How does an antibody grip a surface where acidic side chains, exposed backbone and aromatic rings sit side by side? This site on a DUF4325 domain-containing protein from Pseudomonadota mixes all three across its loops and helices. Covering greasy groups is generally favorable, but polar groups stripped of water need new partners.

The target sequence: MINNKITIDVSQFSEDPWGRDEQDNPISSGAAFRKQYLIEAFNQYDKVIVDFSKLQDMPDSGFLGESFVGLVKHDGFTYEEVLKKLVVLPQDEFYPITVEQIITLARDEYKRVNMQGK

The starting antibody Fv: VH: EVQLVQSGAEVKKPGSSVKVSCKASGGTDGNYIISWVRQAPGQGLEWMGGILVILGIINYAQKFQGRVTITADESTSTAYMELSSLRSEDTAVYYCARYLDDEDGPIDSWGQGTLVTVSS VL: NFMLTQPHSVSESPGKTVTISCTRSSGKIISRRVYWYQQRPGSAPTTVIYRLGKLASGVPDRFSGSIDSSSNSASLTISGLKTEDEADYYCQSKVKNPVALVFGGGTKLTVL

Co-folded model of the target and the binder:
Amino acid sequence: MINNKITIDVSQFSEDPWGRDEQDNPISSGAAFRKQYLIEAFNQYDKVIVDFSKLQDMPDSGFLGESFVGLVKHDGFTYEEVLKKLVVLPQDEFYPITVEQIITLARDEYKRVNMQGK
Amino acid sequence: EVQLVQSGAEVKKPGSSVKVSCKASGGTDGNYIISWVRQAPGQGLEWMGGILVILGIINYAQKFQGRVTITADESTSTAYMELSSLRSEDTAVYYCARYLDDEDGPIDSWGQGTLVTVSS
Amino acid sequence: NFMLTQPHSVSESPGKTVTISCTRSSGKIISRRVYWYQQRPGSAPTTVIYRLGKLASGVPDRFSGSIDSSSNSASLTISGLKTEDEADYYCQSKVKNPVALVFGGGTKLTVL
């Protein structure tokens, strides 16, 4: 049982979230979503439920990467923390798998570079 | 600016397979997608499938599921599309097309096309 | 899944204006996810509308794109028609997954 969790309804941030940052999308980018919702949630809660279910379409990989991998690259979280705390809705064949692949490929690239080029 | 160069035209027998290559030069940074789109004579554009290259995420149009295989070799900046169990109705020009998923944008580059003729 | 429906053909005289429609069968049409391509015979397609009605590089400003939410459709409008505009035009959009595309059936523009 999750005793300390938050649910973030992405459609309340934007009906059409897309793009990495302000240069892509000045209104509702992945960087904006991370800064406004994710940093605080990941600091305060054991589980962070990010709910895409009310969106018509899955956001692009730029949005997803900047939102979740950006927590590691910019905001001091570890890949292990993000993967442990994050729950993605809807639990279908697309959203959880796509988001996990984006995060784990970034983690694996980080390990490969740091093991090879130290 | 990226350029996509495809392999040459092929003549194939029914029941065989064809593998078309698509080599990208320039502009290979980012999370780009290589899509395969075909066009039969006098017909419209038909999406076959695509690959988000850096992540290895592949999606196929349901019509081609089980007959098409899309791969990419990042070290050579080359994507491949293989279509098996060829029929005469597979005669078409096959295009590769690229877009950057990071920007959620349109196709920004098309290959020159590869004519595949399936004849007995 | 959804379909994008275009008229099979349109024709108009040089100097006039033509509009090519693109109607989405289900789900809301989103202007930044509707793209337009021009294809001349024997050539690969080229991008005309980049995003949010923005023109691709080198496309004359007599080309424009728009959205009509009430009919769930997008439109490509070409004013001041020239004979060089004679081509096939395709609308295209994306589906739920970042790698999946949907093309309209195409519209043959004849300039007479």

All structures and binding effects here come from computation, not experiment. Antibody residues carry VH or VL and are numbered sequentially along each chain; residues without a prefix belong to the target. Each variant is compared with the working design and replaces it only by coming out ahead.

## Two basic VL residues

What does VL R32K + K96Y do? The arginine forms a salt bridge with target D16 and lies against W18, while the lysine makes a backbone hydrogen bond with M58 and touches Y95.

The variant comes out far behind in the prediction, with no reliable binding arrangement. Keeping a positive charge beside D16 does not protect this pair, though either mutation could be responsible.

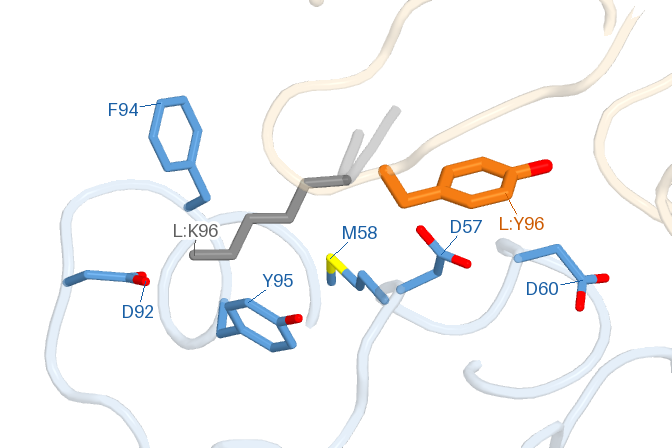
VL K96Y, old side chain gray and new orange, with target residues including M58 and Y95 in blue. Each close-up shows one of several predicted models, with close polar atoms joined by dashes; the text counts only contacts that most of the models share.

## Around the target's tryptophan

Can VL R32W + R51M stand in for two arginines that rest on W18?

The result is less likely to bind, by the model, and its placement is uncertain. Greasy side chains might suit a tryptophan, but neither can replace the salt bridge to D16.

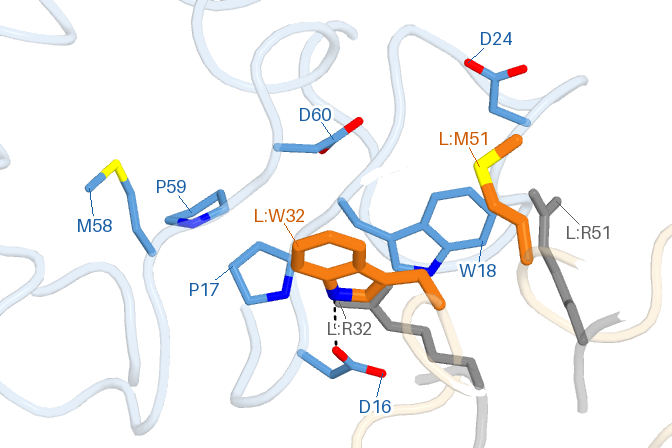
VL R32W + R51M near target D16 and W18.

## Polar changes in VH

What about VH I57R + D102S? The isoleucine lies against T98, and the aspartate grazes D60, S61 and G62.

This pair comes out ahead in the prediction and becomes the working design. The arginine hydrogen-bonds to T98 and the serine's backbone to S61, while CDR-L3 gains bonds to D57 and D92. Removing an acid near D60 may also ease repulsion.

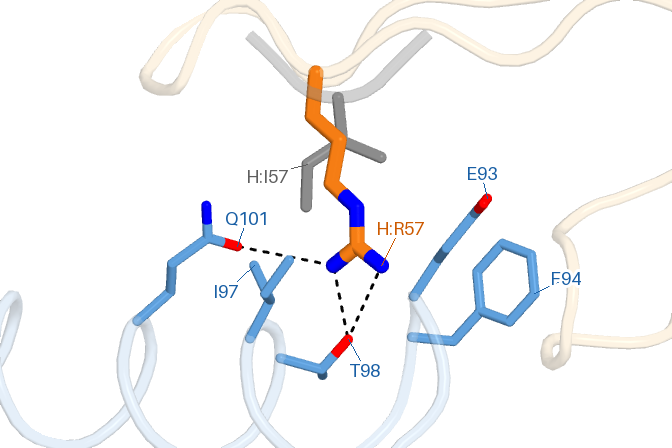
VH I57R near target T98 and Q101, with the old binder overlaid on the new pose.

## Both third loops

How does VH S102G + VL K94I fare? The serine's backbone bonds to S61, and the lysine brushes D57.

It is much less likely to bind, by the model, and finds no clear placement. Glycine may loosen CDR-H3, while isoleucine removes a positive charge near an acid.

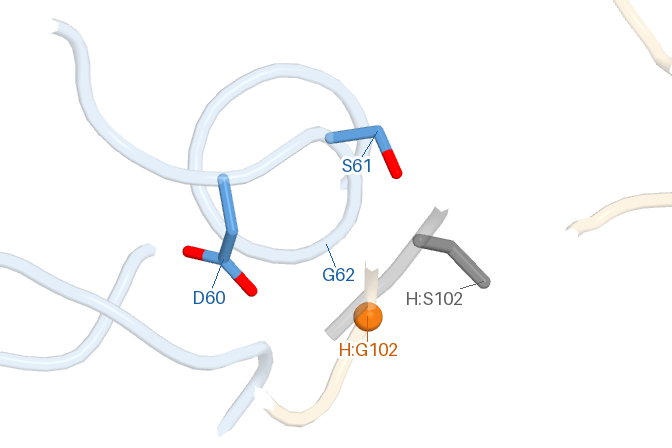
VH S102G beside target D60, S61 and G62.

## Moving a positive charge

What follows from VH S102R + VL K28L? Besides that same serine, it replaces a lysine that pairs with E15 and bonds through its backbone to Q56.

The prediction puts it far behind, without dependable contacts. Arginine may crowd the space by S61, or the lost salt bridge may matter.

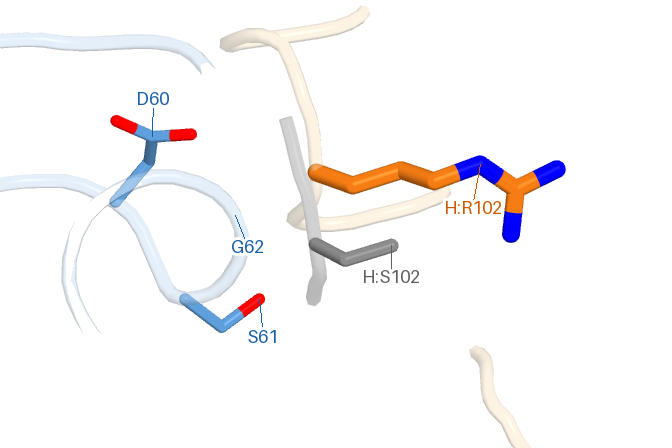
VH S102R beside target D60, S61 and G62.

## A more basic CDR-H3

Does VH Y99R + E103K suit the site? The tyrosine has no lasting contact; the glutamate pairs with R20 but sits near the acids D24 and D60.

Binding becomes much less likely, by the model, and the geometry is unresolved. Facing R20 with another positive charge may cost more than those acids repay.

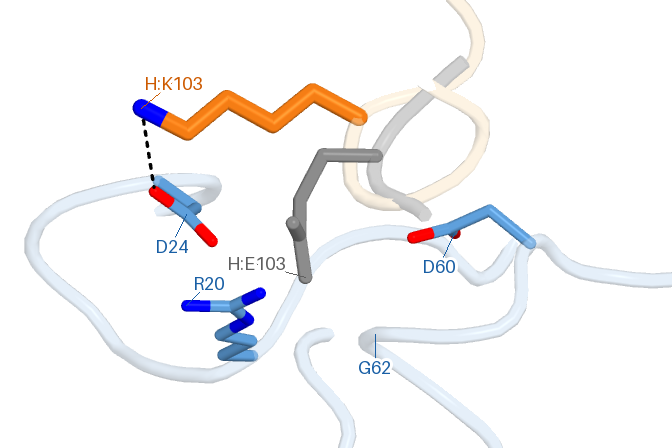
VH E103K among target R20, D24 and D60.

## Beside the helices

What happens with VH L55Y + D101L? The original leucine rests on Q101 and L105, and the aspartate skims S61.

The variant comes out behind in the prediction. The antibody shifts, bringing tyrosine onto I97 and the new leucine just within reach of T98. Losing the VH R57 bond to T98 and the VH E103 bridge to R20 plausibly explains the drop.

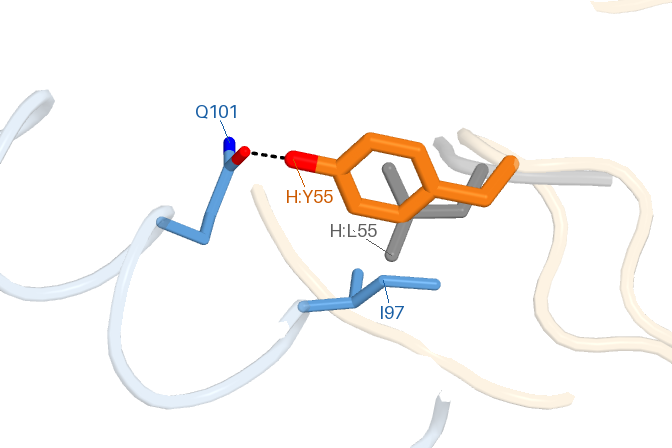
VH L55Y near target I97 and Q101, with the old binder overlaid on the new pose.

## Smaller side chains

What comes of VH L55G + VL R32V, which trims the leucine on Q101 and L105 and the arginine on D16 and W18?

It lands far behind in the prediction, with no settled arrangement. Both replacements are probably too short to reach the old partners.

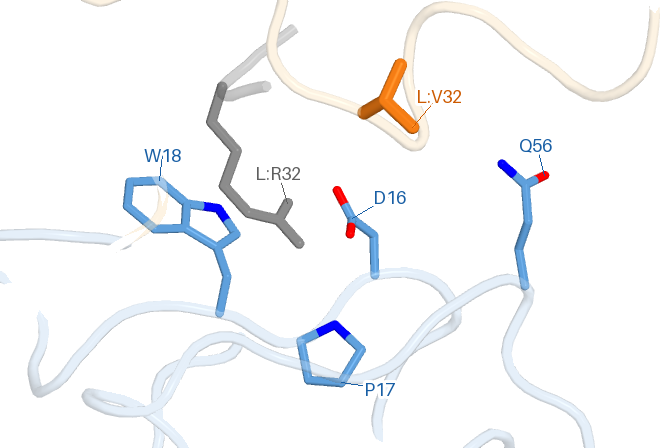
VL R32V near target D16 and W18, with the variant overlaid on the earlier pose.

## Two charges made neutral

Where does VH D101Y + VL K28M lead? The aspartate lightly touches S61, and the lysine engages E15 and Q56.

This variant is less likely to bind, by the model. Tyrosine bonds to T98 and the F94 backbone, while methionine keeps only the Q56 bond. The antibody shifts, and losing the VH R57 bond and the R20 bridge may outweigh the gains.

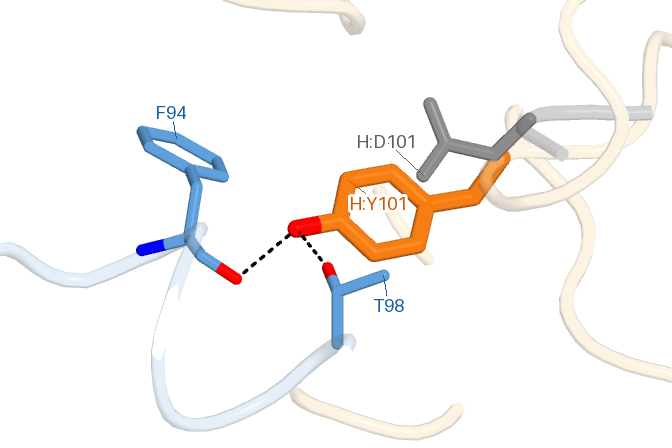
VH D101Y near target F94 and T98, with the old binder overlaid on the new pose.

## Both first loops

What does VH D29F + VL I30V change? The aspartate has no stable target contact, and the isoleucine just reaches Q56.

The pair comes out far ahead in the prediction and joins the working design. Phenylalanine makes no stable contact either, and valine only grazes D16 and Q56, so direct contacts do not explain the gain. The effect may be indirect: VH D101 now bonds to the S61 backbone, and VL K96 lies against M58 and bonds to the P59 backbone.

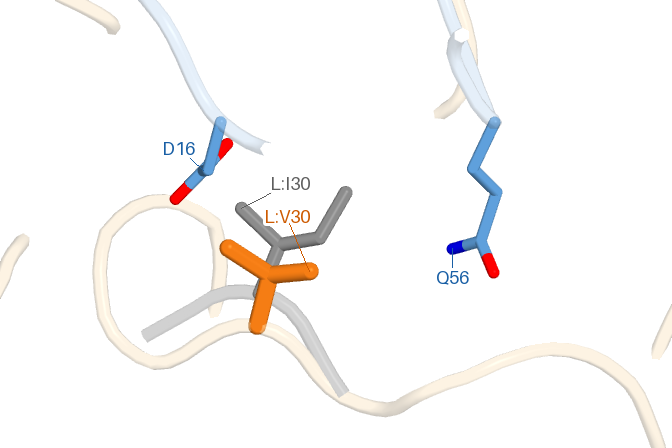
VL I30V beside target D16 and Q56.

## Two phenylalanines

How does the site take VH L52F + VL P98F? The leucine has no regular partner, and the proline sits on F94.

By the model, the variant is much less likely to bind. The VH ring brushes S61, and the VL ring meets T98 instead of F94. Despite new contacts elsewhere, backbone bonds to S61 and D57 disappear, suggesting that the bulk displaces the loops.

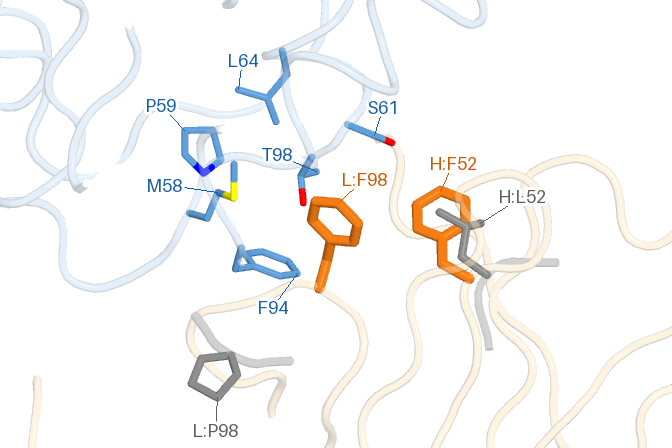
VH L52F + VL P98F near target S61, F94 and T98, with the old binder overlaid on the new pose.

## An amide and a phenol

Can VH D101Q + VL R32Y take over the aspartate's bonds to S61 and the arginine's hold on D16 and W18?

The prediction leaves it far behind and cannot place it reliably. Both newcomers can hydrogen-bond, but may lack the required charge or shape.

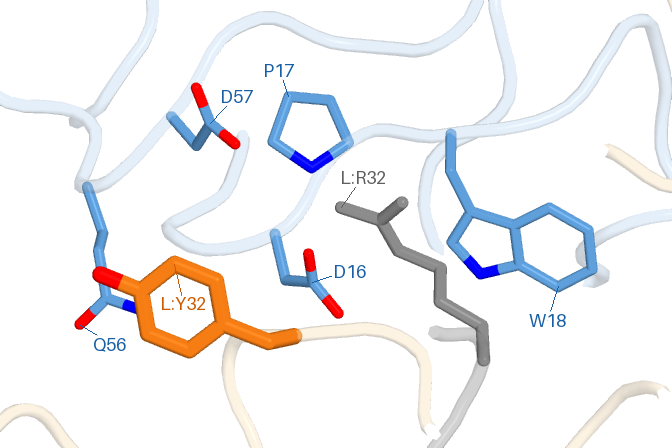
VL R32Y near target D16 and W18, with the variant overlaid on the earlier pose.

## A greasier CDR-L3

What of VL N97V + P98I? Both old residues touch F94, and the asparagine also meets Y95 and bonds to D57 and D92.

The pair is far less likely to bind, by the model. Valine keeps only F94, and isoleucine scarcely reaches M58 and T98. Extra hydrophobicity apparently cannot make up for lost hydrogen bonds and fit.

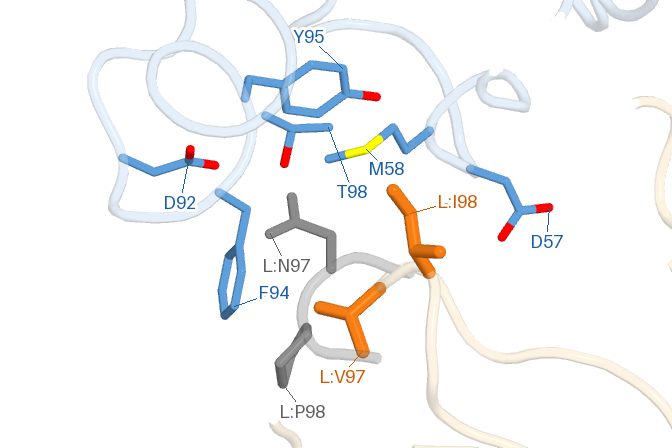
VL N97V + P98I among target D57, D92 and F94.

## A more polar CDR-L2

What is the effect of VL L52E + G53N? The leucine leans on W18, while the glycine has no steady partner.

The prediction is about level, so the working design stays. Neither new residue holds a contact, which suggests that the leucine's touch on W18 is dispensable.

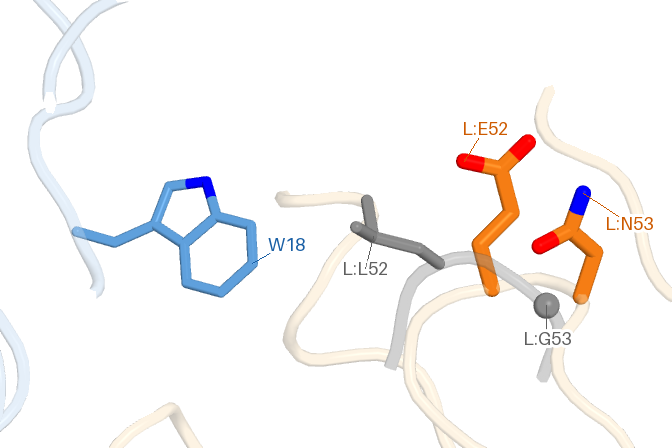
VL L52E + G53N with target W18.

## Glycine and arginine in CDR-L3

How does VL N97G + P98R compare, replacing the asparagine bonded to D57 and D92 and the proline on F94?

It falls far behind in the prediction, with no trustworthy geometry. Adding glycine while removing proline may leave the loop too flexible.

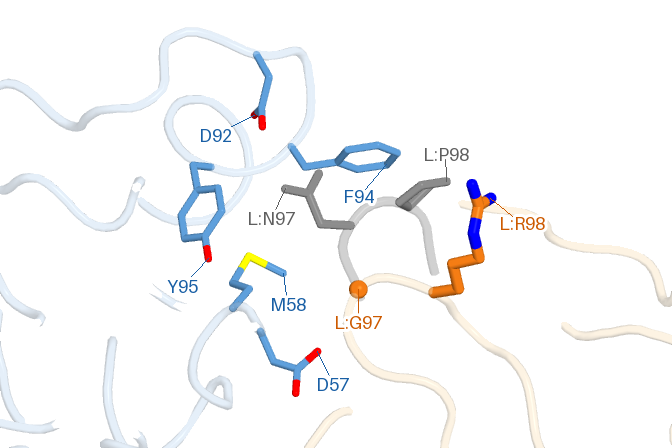
VL N97G + P98R near target D92, F94 and Y95.

## Aliphatic side chains in CDR-H2

How does the helical patch take VH L55I + R57L? The original leucine rests on Q101 and L105, and the arginine now hydrogen-bonds to Q101.

The variant comes out far behind in the prediction. Isoleucine keeps both partners and adds T98, but the new leucine only skims T98, and VL K96 loses its contacts with M58 and P59. The missing bond to Q101 may matter, as may isoleucine's different branching.

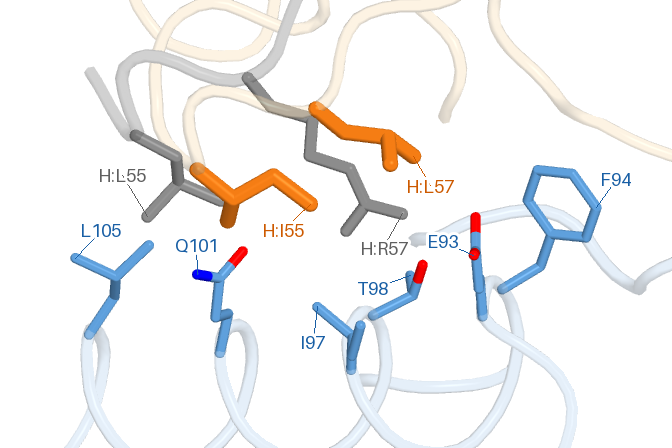
VH L55I + R57L near target T98, Q101 and L105.

## Arginine and histidine

What does VH E103R + VL G27H bring? The glutamate pairs with R20 and bonds through its backbone to D60; the glycine grazes Q56.

The variant is much less likely to bind, by the model, and its position is undefined. As with lysine here, repulsion from R20 is a plausible cause.

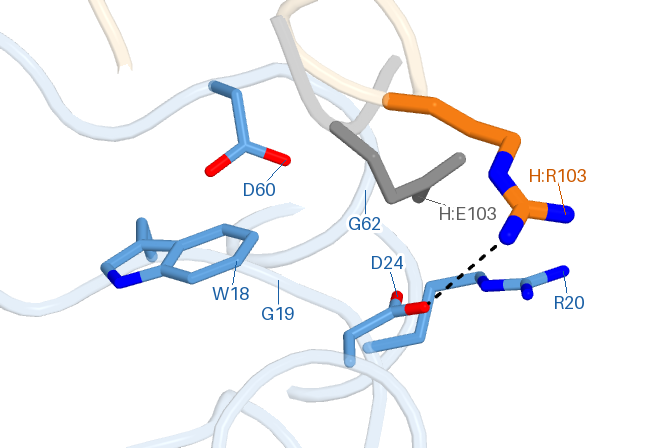
VH E103R among target R20, D24 and D60.

## What this target wants

The best design carries VH D29F + I57R + D102S and VL I30V, and comes out far ahead of the start in the prediction.

Its sequence: VH: EVQLVQSGAEVKKPGSSVKVSCKASGGTFGNYIISWVRQAPGQGLEWMGGILVILGRINYAQKFQGRVTITADESTSTAYMELSSLRSEDTAVYYCARYLDSEDGPIDSWGQGTLVTVSS VL: NFMLTQPHSVSESPGKTVTISCTRSSGKIVSRRVYWYQQRPGSAPTTVIYRLGKLASGVPDRFSGSIDSSSNSASLTISGLKTEDEADYYCQSKVKNPVALVFGGGTKLTVL

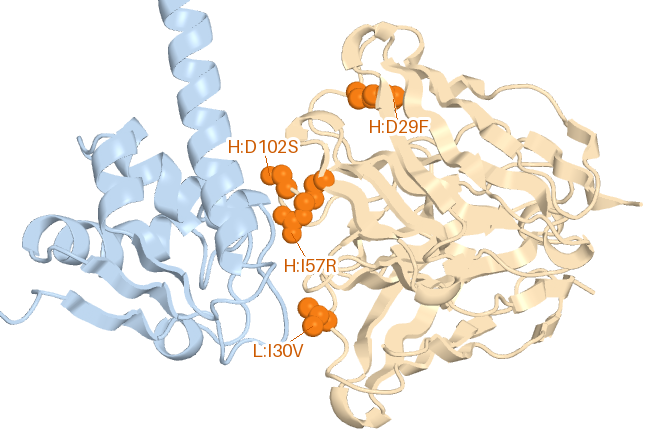
The final complex, target pale blue and antibody pale orange, with side chains that differ from the start as orange spheres.

The predictions favor matched charges along the target's loops: VL R32 on D16 and W18, VL R33 on D57, and an acidic VH E103 facing R20. Beside S61 they favor short polar residues, VH D101 and VH S102. In CDR-L3, VL K96 and VL N97 supply hydrogen bonds around D57, P59 and D92, while compact VL P98 fits against F94. The helical patch suits aliphatic VH I54 and VH L55 on L105, with a hydrogen-bond donor, VH R57, reaching Q101.

The predictions disfavor a positive charge facing R20, replacing VL R32, putting glycine at contact positions, and trading hydrogen bonds for greasy bulk. They also favor VH F29 with VL V30, although these hardly touch the target. Because every mutation came with a partner, each single-position preference remains an inference.